The surface covered by the binder lay mostly along the β-strands of a DUF7352 domain-containing protein from Emilbogenvirinae, taking in a few loop residues and mixing hydrophobic side chains with charged ones. The binder was a nanobody, numbered here sequentially along its chain. Every structure and effect described came from computation, and none was confirmed by experiment.

Target: MTDNHTIWKFTILVEDEVEIAIRHGKFVRWLPHGDAVLRHQQIDGLQIDEHVIELWAVVEPHPGVVERRTVHVRGTGHPLGHVGEHIATLRDGIFVWHVFDQVPPTPRRLGSSKPDPRDVNPLASR

Starting nanobody: QVQLVESGGGLVQPGRSLRLSCAASGYISSSVVMAWYRQAPGKQRELVASIRNYDVFRYADSVKGRFTISRDNGKNTVYLQMNSLKPEDTAVYYCNVRGLNYWGQGTQVTVSS

Here is the predicted structure of the unmutated complex.
């Protein structure tokens, strides 16, 4: 068993590119699975429906560290571009989504974990 | 019925900063995607940035590295910090729940010498 590893969930919209802040943790790897979910919500009588993708990552909890991951989503047959490493392929009804992790070329936050203001928000990935 | 009120716009010189606020009249769960949009004269409204929870973000390519979306659910407020403003950022800025088609008056941002 590796040191302080655990699994966190991240929920993204079905969008071509999203950024995920992993707060108070070091990213290890994505699990090669995910779920596509239609989420129904109400806000003061307004109904909101959204297609989301749930992903799970192995992380090492580490107070004060923030790492960012860029995730790309592509439909079958769509231009791929620079998407990085495949995480999972998911069914969403009649759609199929292919999810990729754009591996960052340079880890700018190693050895210095002073977060910017966006990175000090509460941990909310669970 | 939740109301969203934008504020913080103004006239600023290029290279300067503004912080927009979007106050909600009722509780909005952190799992609801909040977004800033903008519309320049004669153009379609476009997504500028969106946030889910405190940790999942999307930015338009034209604003990456310059704009930061954030939220404080204790205050029912979403923010847009706009740094290094350019004349092409001139627009009316709107906040909304992603996927709703109801728009307030917005807040004007004008970047000009």
């Amino acid at each position: 068993m590796t040191d302080n590893h655990t699994i966190w969930k991240f929920t993204i919209l079905v969008e071509d590119e999203v950024e995920i802040a992993i707060r108070h943790g070091k990213f290890v790897r994505w699990l090669p699975h995910g779920d596509a979910v239609l989420r129904h919500q109400q806000i003061d009588g307004l109904q909101i429906d959204e297609h989301v993708i749930e992903l799970w990552a192995v992380v090492e909890p580490h107070p004060g560290v923030v790492e960012r991951r860029t995730v790309h989503v592509r439909g079958t047959g769509h231009p791929l571009g620079h998407v990085g490493e495949h995480i999972a392929t998911l069914r969403d009804g009649i759609f199929v989504w292919h999810v990729f992790d754009q591996v960052p070329p340079t880890p700018r936050r190693l050895g210095s974990s002073k977060p910017d203001p966006r990175d000090v928000n509460p941990l909310a990935s669970r | 019925q939740v109301q969203l009120v934008e504020s913080g716009g103004g006239l600023v010189q290029p290279g300067r900063s503004l912080r927009l606020s979007c106050a909600a009249s009722g509780y909005i769960s952190s799992s609801v995607v909040m977004a800033w949009y903008r519309q320049a004269p004669g153009k379609q409204r476009e997504l500028v940035a969106s946030i889910r929870n405190y940790d999942v973000f999307r930015y338009a390519d034209s604003v990456k590295g310059r704009f930061t979306i954030s939220r404080d659910n204790g205050k029912n407020t979403v923010y847009l910090q706009m740094n290094s403003l350019k004349p092409e950022d001139t627009a009316v800025y709107y906040c909304n729940v992603r996927g709703l088609n109801y728009w307030g008056q917005g807040t004007q941002v004008t970047v000009s010498s």

Each round altered the incumbent, the best design up to that point, and was judged against it.

The first round made two changes in the binder's CDR2, Phe57Tyr/Tyr59Phe. Phe57 had lain against target Glu19 and shared a backbone hydrogen bond with it, while Tyr59 only grazed target Glu19 and Arg118. Introducing the pair decreased the predicted affinity. The variant had no reliable placement on the target, and the loss could not be assigned to either change.

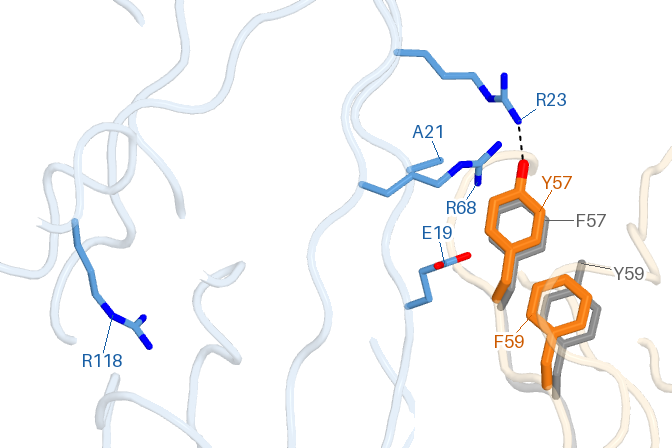
Phe57Tyr/Tyr59Phe near target Glu19, Ala21 and Arg118, with old side chains in gray, new ones in orange and target residues in blue. Only one of the repeated predictions is pictured each time, with dashes for its possible hydrogen bonds; only those that persist from model to model count as bonds in the text.

Round two tried Asp55Tyr, also in CDR2. Asp55 had rested against target Ala21, their backbones joined by a hydrogen bond. After the change, the binder was predicted to hold on more loosely than the incumbent. Its position became uncertain, perhaps because a bulky ring suited this strand pairing poorly.

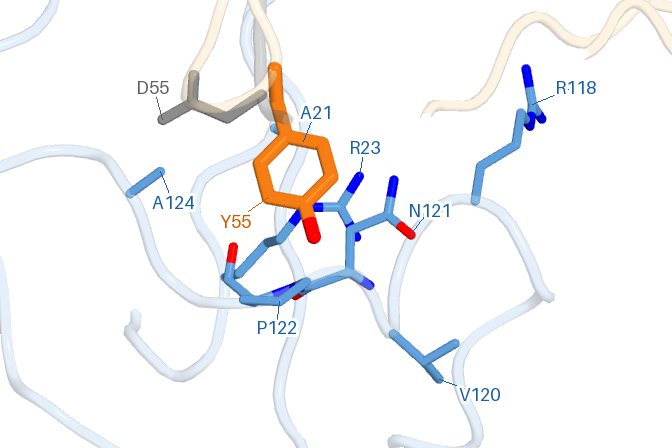
Asp55Tyr, overlaid on the earlier pose, near target Ala21 and Arg23.

Round three combined Ile28Phe/Asp55Lys. Binder Ile28, in CDR1, had no consistent partner, whereas Asp55 paired with target Ala21. The computed outcome was a loss of binding, again without a dependable pose. A positive lysine might have been unwelcome near target Arg23, but the two changes were not separated.

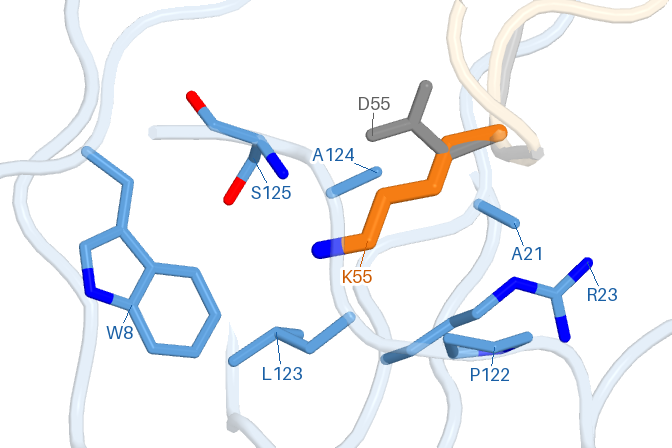
Asp55Lys, overlaid on the earlier pose, near target Ala21 and Arg23.

Round four turned to CDR3 with Val97Trp, replacing a valine that touched target Ile43. Introducing tryptophan lowered the predicted affinity, and no trustworthy arrangement of the complex emerged. Both residues are hydrophobic, so the likelier difficulty was finding room for the large indole ring.

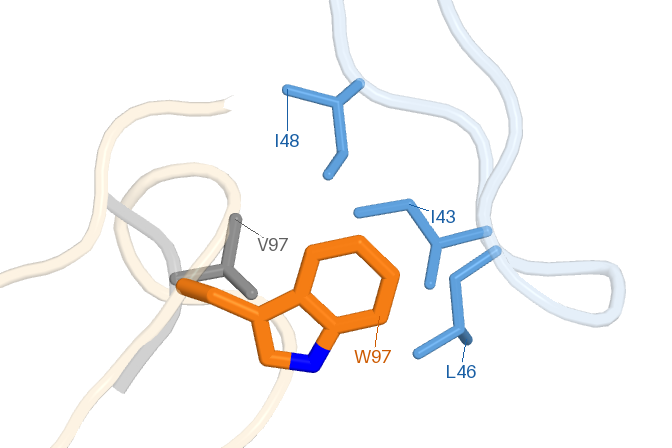
Val97Trp, overlaid on the earlier pose, near target Ile43, Leu46 and Ile48.

Round five tested Asp55Glu, lengthening the binder residue that sat against target Ala21 while keeping its charge. Afterward, the modelled grip was about as tight as the incumbent's. The pose shifted and Glu55 no longer nestled against Ala21, but the backbone hydrogen bond survived. An acidic side chain of modest size seemed compatible with that pairing.

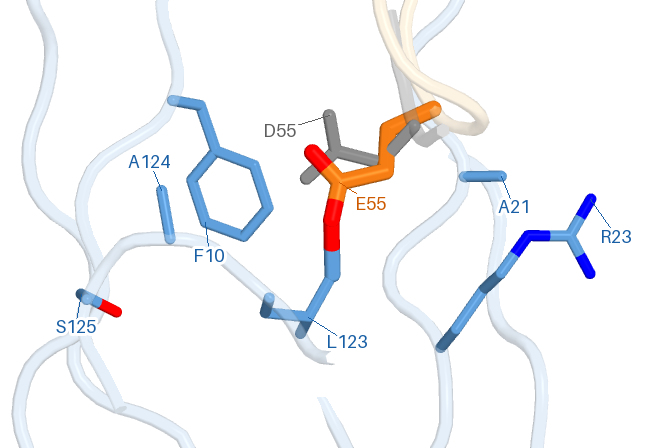
Asp55Glu near target Phe10, Ala21 and Arg23.

Round six made Arg58Lys in CDR2. The arginine had leaned on target Glu15 and formed a salt bridge with target Asp16. The predicted outcome was a gain in binding, and this variant became the incumbent. In a shifted pose, Lys58 kept both interactions and added a hydrogen bond to the backbone of target Glu17. Its compact amino group may have fitted this acidic turn better than arginine's broad guanidinium.

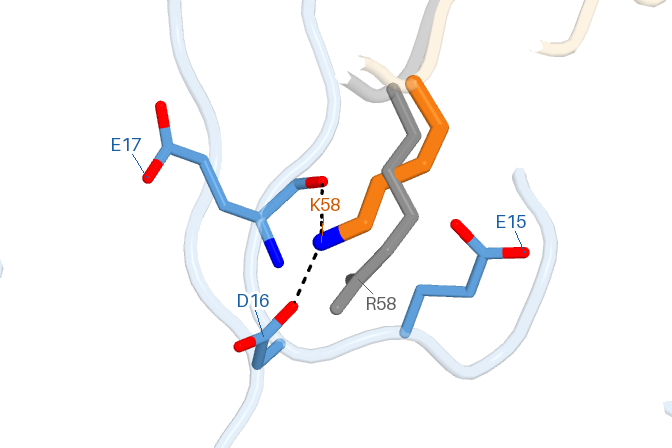
Arg58Lys beside target Glu15, Asp16 and Glu17.

Round seven repeated Asp55Tyr on the new incumbent, where Asp55 still paired with target Ala21. Introducing it sharply decreased the predicted affinity and left the binder's placement unresolved. Whatever Lys58 contributed, it apparently did not make tyrosine acceptable here.

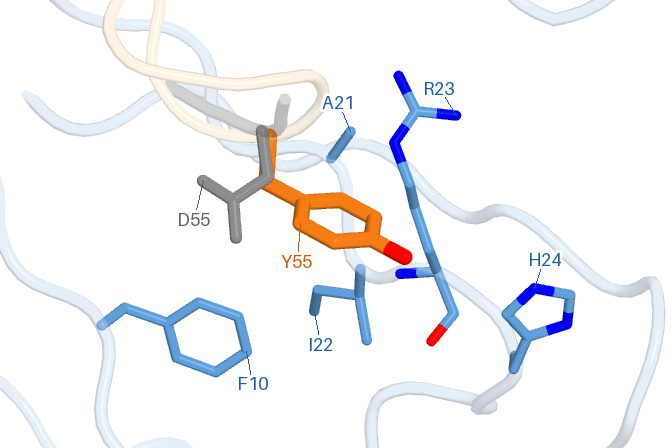
Asp55Tyr, overlaid on the earlier pose, near target Phe10, Ala21 and Arg23.

Round eight took Phe57Tyr alone. In this incumbent, binder Phe57 touched target Glu19 and Ala21 and kept its backbone bond to Glu19. After the change, the binder was expected to hold on far more loosely, and no credible pose was found. Tyrosine adds only a hydroxyl, which may have lacked space or a hydrogen-bonding partner. This change could therefore have accounted for the first round's loss.

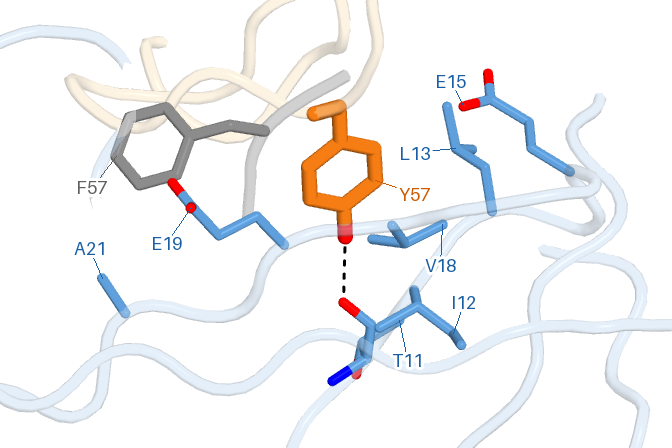
Phe57Tyr near target Val18, Glu19 and Ala21.

Round nine tried Arg52Leu in CDR2. The arginine had touched target Thr11 while carrying its positive charge close to target Arg39. The outcome was a large predicted gain in binding, and Leu52 joined Lys58 in the incumbent. Leucine settled against target Thr11, Ile12 and Leu13. It probably helped both by removing charge repulsion and by covering a largely hydrophobic stretch of strand.

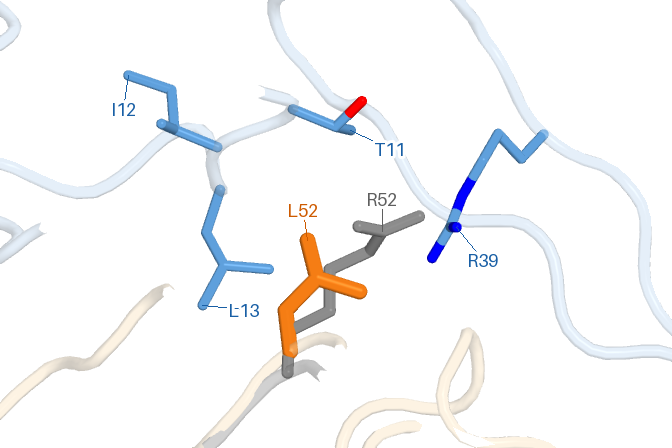
Arg52Leu near target Thr11, Ile12, Leu13 and Arg39.

Round ten made Tyr54Ser, at a CDR2 residue whose backbone was hydrogen-bonded to target Arg23. Introducing serine left the computed affinity essentially unchanged, so the incumbent stood. The same bond persisted, suggesting that the main chain did the work and the ring was dispensable.

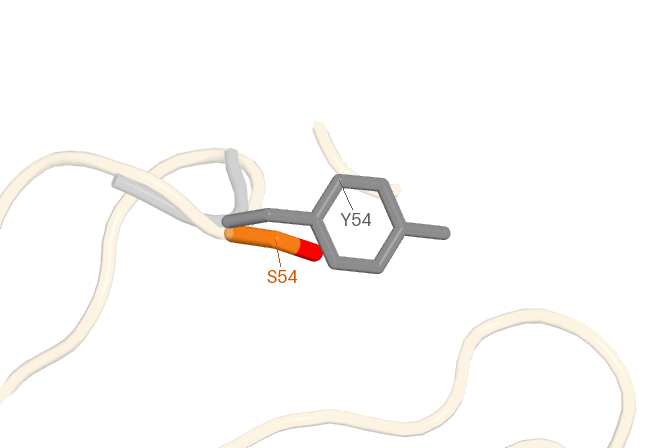
Tyr54Ser, with no target residue close enough to be drawn.

Round eleven tested Leu100Arg in CDR3, where leucine had lain across target Leu46 and Ile48. After this change, the binder was predicted to hold about as tightly as the incumbent. Arg100 retained Leu46 but not Ile48, and binder Phe57 lost touch with target Ala21. The aliphatic stem of arginine may have partly stood in for leucine.

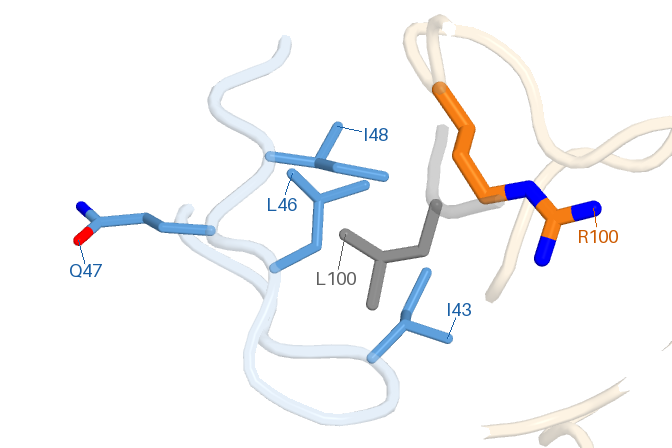
Leu100Arg near target Ile43, Leu46 and Ile48.

Round twelve shortened the same leucine, which spanned target Leu46 and Ile48, with Leu100Val. The modelled outcome was no real change in binding. Valine reached only Leu46, another sign that the contact with Ile48 contributed little.

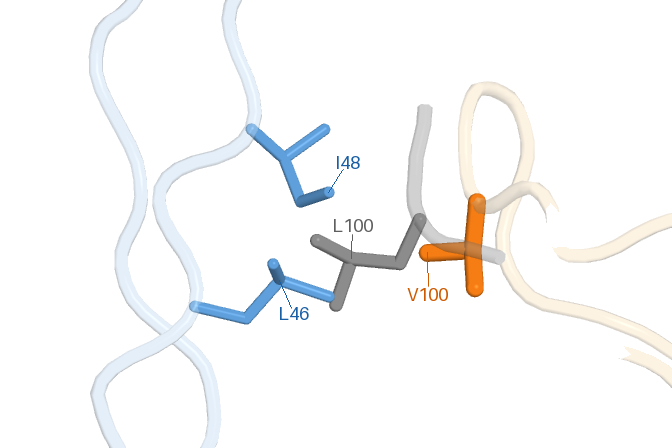
Leu100Val beside target Leu46 and Ile48.

Round thirteen made Phe57Met, exchanging the ring that lay against target Glu19 and Ala21 for a flexible chain. Introducing methionine decreased the predicted affinity. Met57 kept its contact and backbone bond with Glu19 but missed Ala21, while binder Thr68 came to touch target Arg118. Since the Ala21 contact had vanished harmlessly in round eleven, its loss was an incomplete explanation. Taken with the tyrosine result, this suggested a preference for phenylalanine's flat, wholly nonpolar ring.

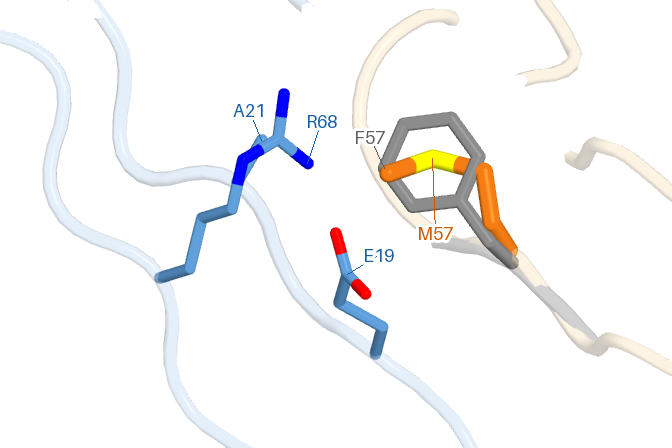
Phe57Met near target Glu19, Ala21 and Arg68.

Round fourteen combined Asp55Tyr/Leu100Arg, replacing the binder residues that met target Ala21 and target Leu46 and Ile48, respectively. After both changes, the predicted hold was far looser than the incumbent's. Tyr55 kept the backbone bond to Ala21 and reached target Phe10, while Arg100 touched Leu46 and formed a salt bridge with target Asp44. These plausible contacts did not explain the loss. Because Leu100Arg alone had been neutral, tyrosine was the likely cause.

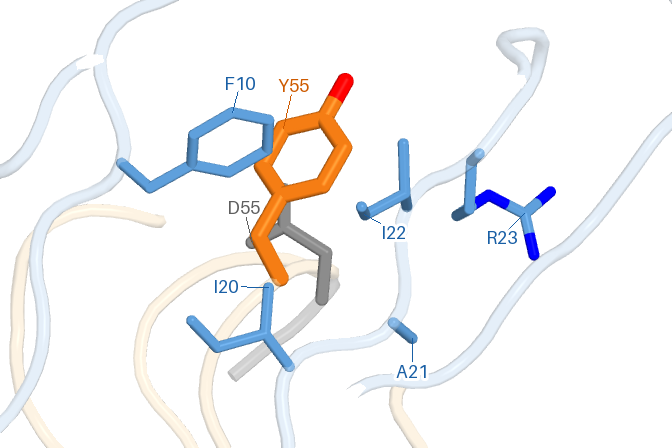
Asp55Tyr near target Phe10, Ala21 and Arg23.

Round fifteen tried Leu100Tyr, placing a ring where leucine had met target Leu46 and Ile48. The computed outcome was no appreciable change in binding. Tyr100 kept both partners, extended to target Ile43 and hydrogen-bonded to target Asp44. Extra contacts thus brought no evident benefit at a position that seemed indifferent to quite varied side chains.

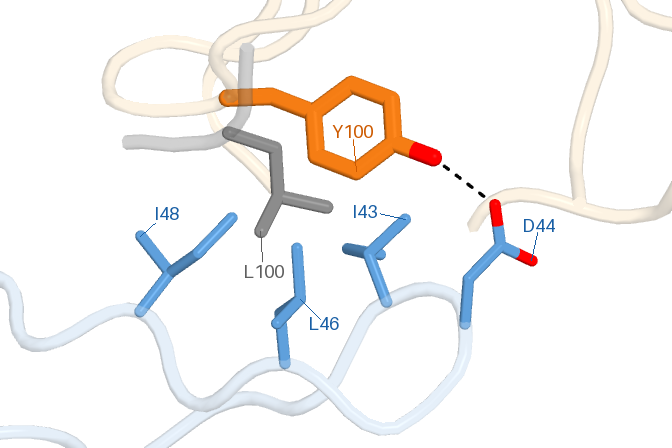
Leu100Tyr near target Ile43, Asp44, Leu46 and Ile48.

Round sixteen paired Val32Ile/Tyr102Trp. Binder Val32, in CDR1, had touched target Ile43, while Tyr102, in CDR3, only brushed target Asp44 and Leu46. Introducing the pair increased the predicted affinity, and both changes entered the incumbent. Ile32 now lay against target Gln41, and Trp102 spread over Ile43, Asp44 and Leu46. Binder Ile28 also reached Ile43, though Phe57 lost target Ala21. Fuller coverage of this hydrophobic patch was a plausible reason, but neither change was tested alone.

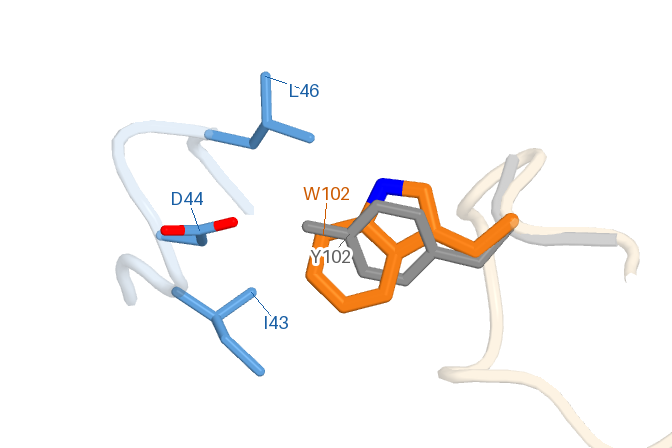
Tyr102Trp near target Ile43, Asp44 and Leu46.

Round seventeen made Ser31Ile/Leu52Thr. Binder Ser31, in CDR1, had hydrogen-bonded to target Arg39 and Gln41 through backbone interactions, with a further hydrogen bond to Gln41. Leu52 had covered target Thr11, Ile12 and Leu13. After the changes, the binder was predicted to hold far more loosely than the incumbent. Ile31 merely skimmed Gln41 and Ile43, and Thr52 retained only Leu13.

The pose also shifted. Binder Ile32 gained a backbone bond to Gln41 and, with Val33, met target Glu50, but Ile28 left Ile43, Tyr54 lost its bond to Arg23, and Asp55 no longer rested against Ala21. Losing either the serine's hydrogen bonds or the leucine's coverage could have been responsible.

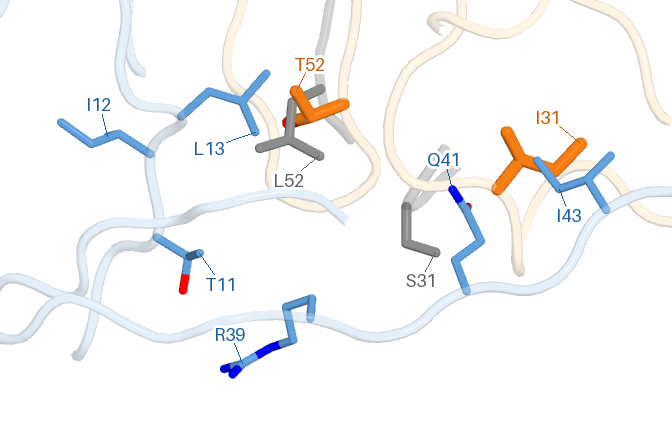
Ser31Ile/Leu52Thr near target Thr11, Ile12, Leu13, Arg39 and Gln41.

The best design overall was the one from round sixteen, carrying Val32Ile/Arg52Leu/Arg58Lys/Tyr102Trp. It was predicted to bind far better than the starting nanobody, with a confidently modelled interface.

Final nanobody: QVQLVESGGGLVQPGRSLRLSCAASGYISSSIVMAWYRQAPGKQRELVASILNYDVFKYADSVKGRFTISRDNGKNTVYLQMNSLKPEDTAVYYCNVRGLNWWGQGTQVTVSS

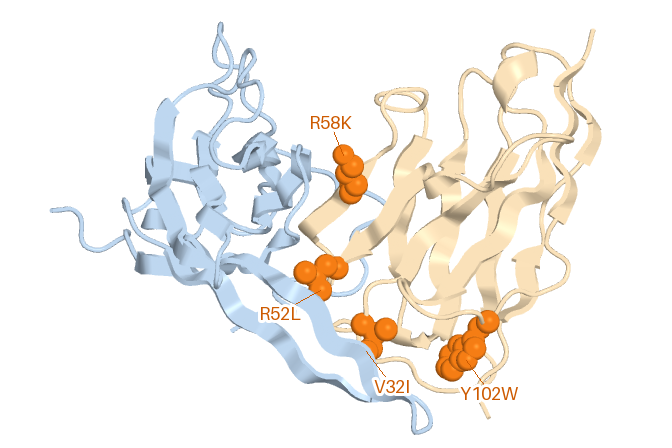
The whole final complex, with the target pale blue, the binder pale orange and the side chains that differ from the start as orange spheres.

Against this target, the predictions favored a CDR2 that paired its backbone with target Glu19 and Ala21, with an acidic residue at binder position 55 and phenylalanine at 57. They favored leucine at 52 over the target's Thr11 to Leu13 stretch, and lysine at 58 against its acidic Glu15 to Glu17 turn. Binder Lys64 and Arg98 also formed salt bridges with that turn, though neither was varied. Around target Gln41, Ile43 and Leu46, the preferred design combined a hydrogen-bonding Ser31 with the hydrophobic pair Ile32 and Trp102. Binder positions 54 and 100 tolerated every replacement tried singly.

The predictions argued against arginine at binder position 52, close to target Arg39, and against tyrosine at 55, tyrosine or methionine at 57, and tryptophan at 97. Less certainly, because each came from a paired change, they discouraged lysine at 55 and replacing Ser31 and Leu52 with isoleucine and threonine.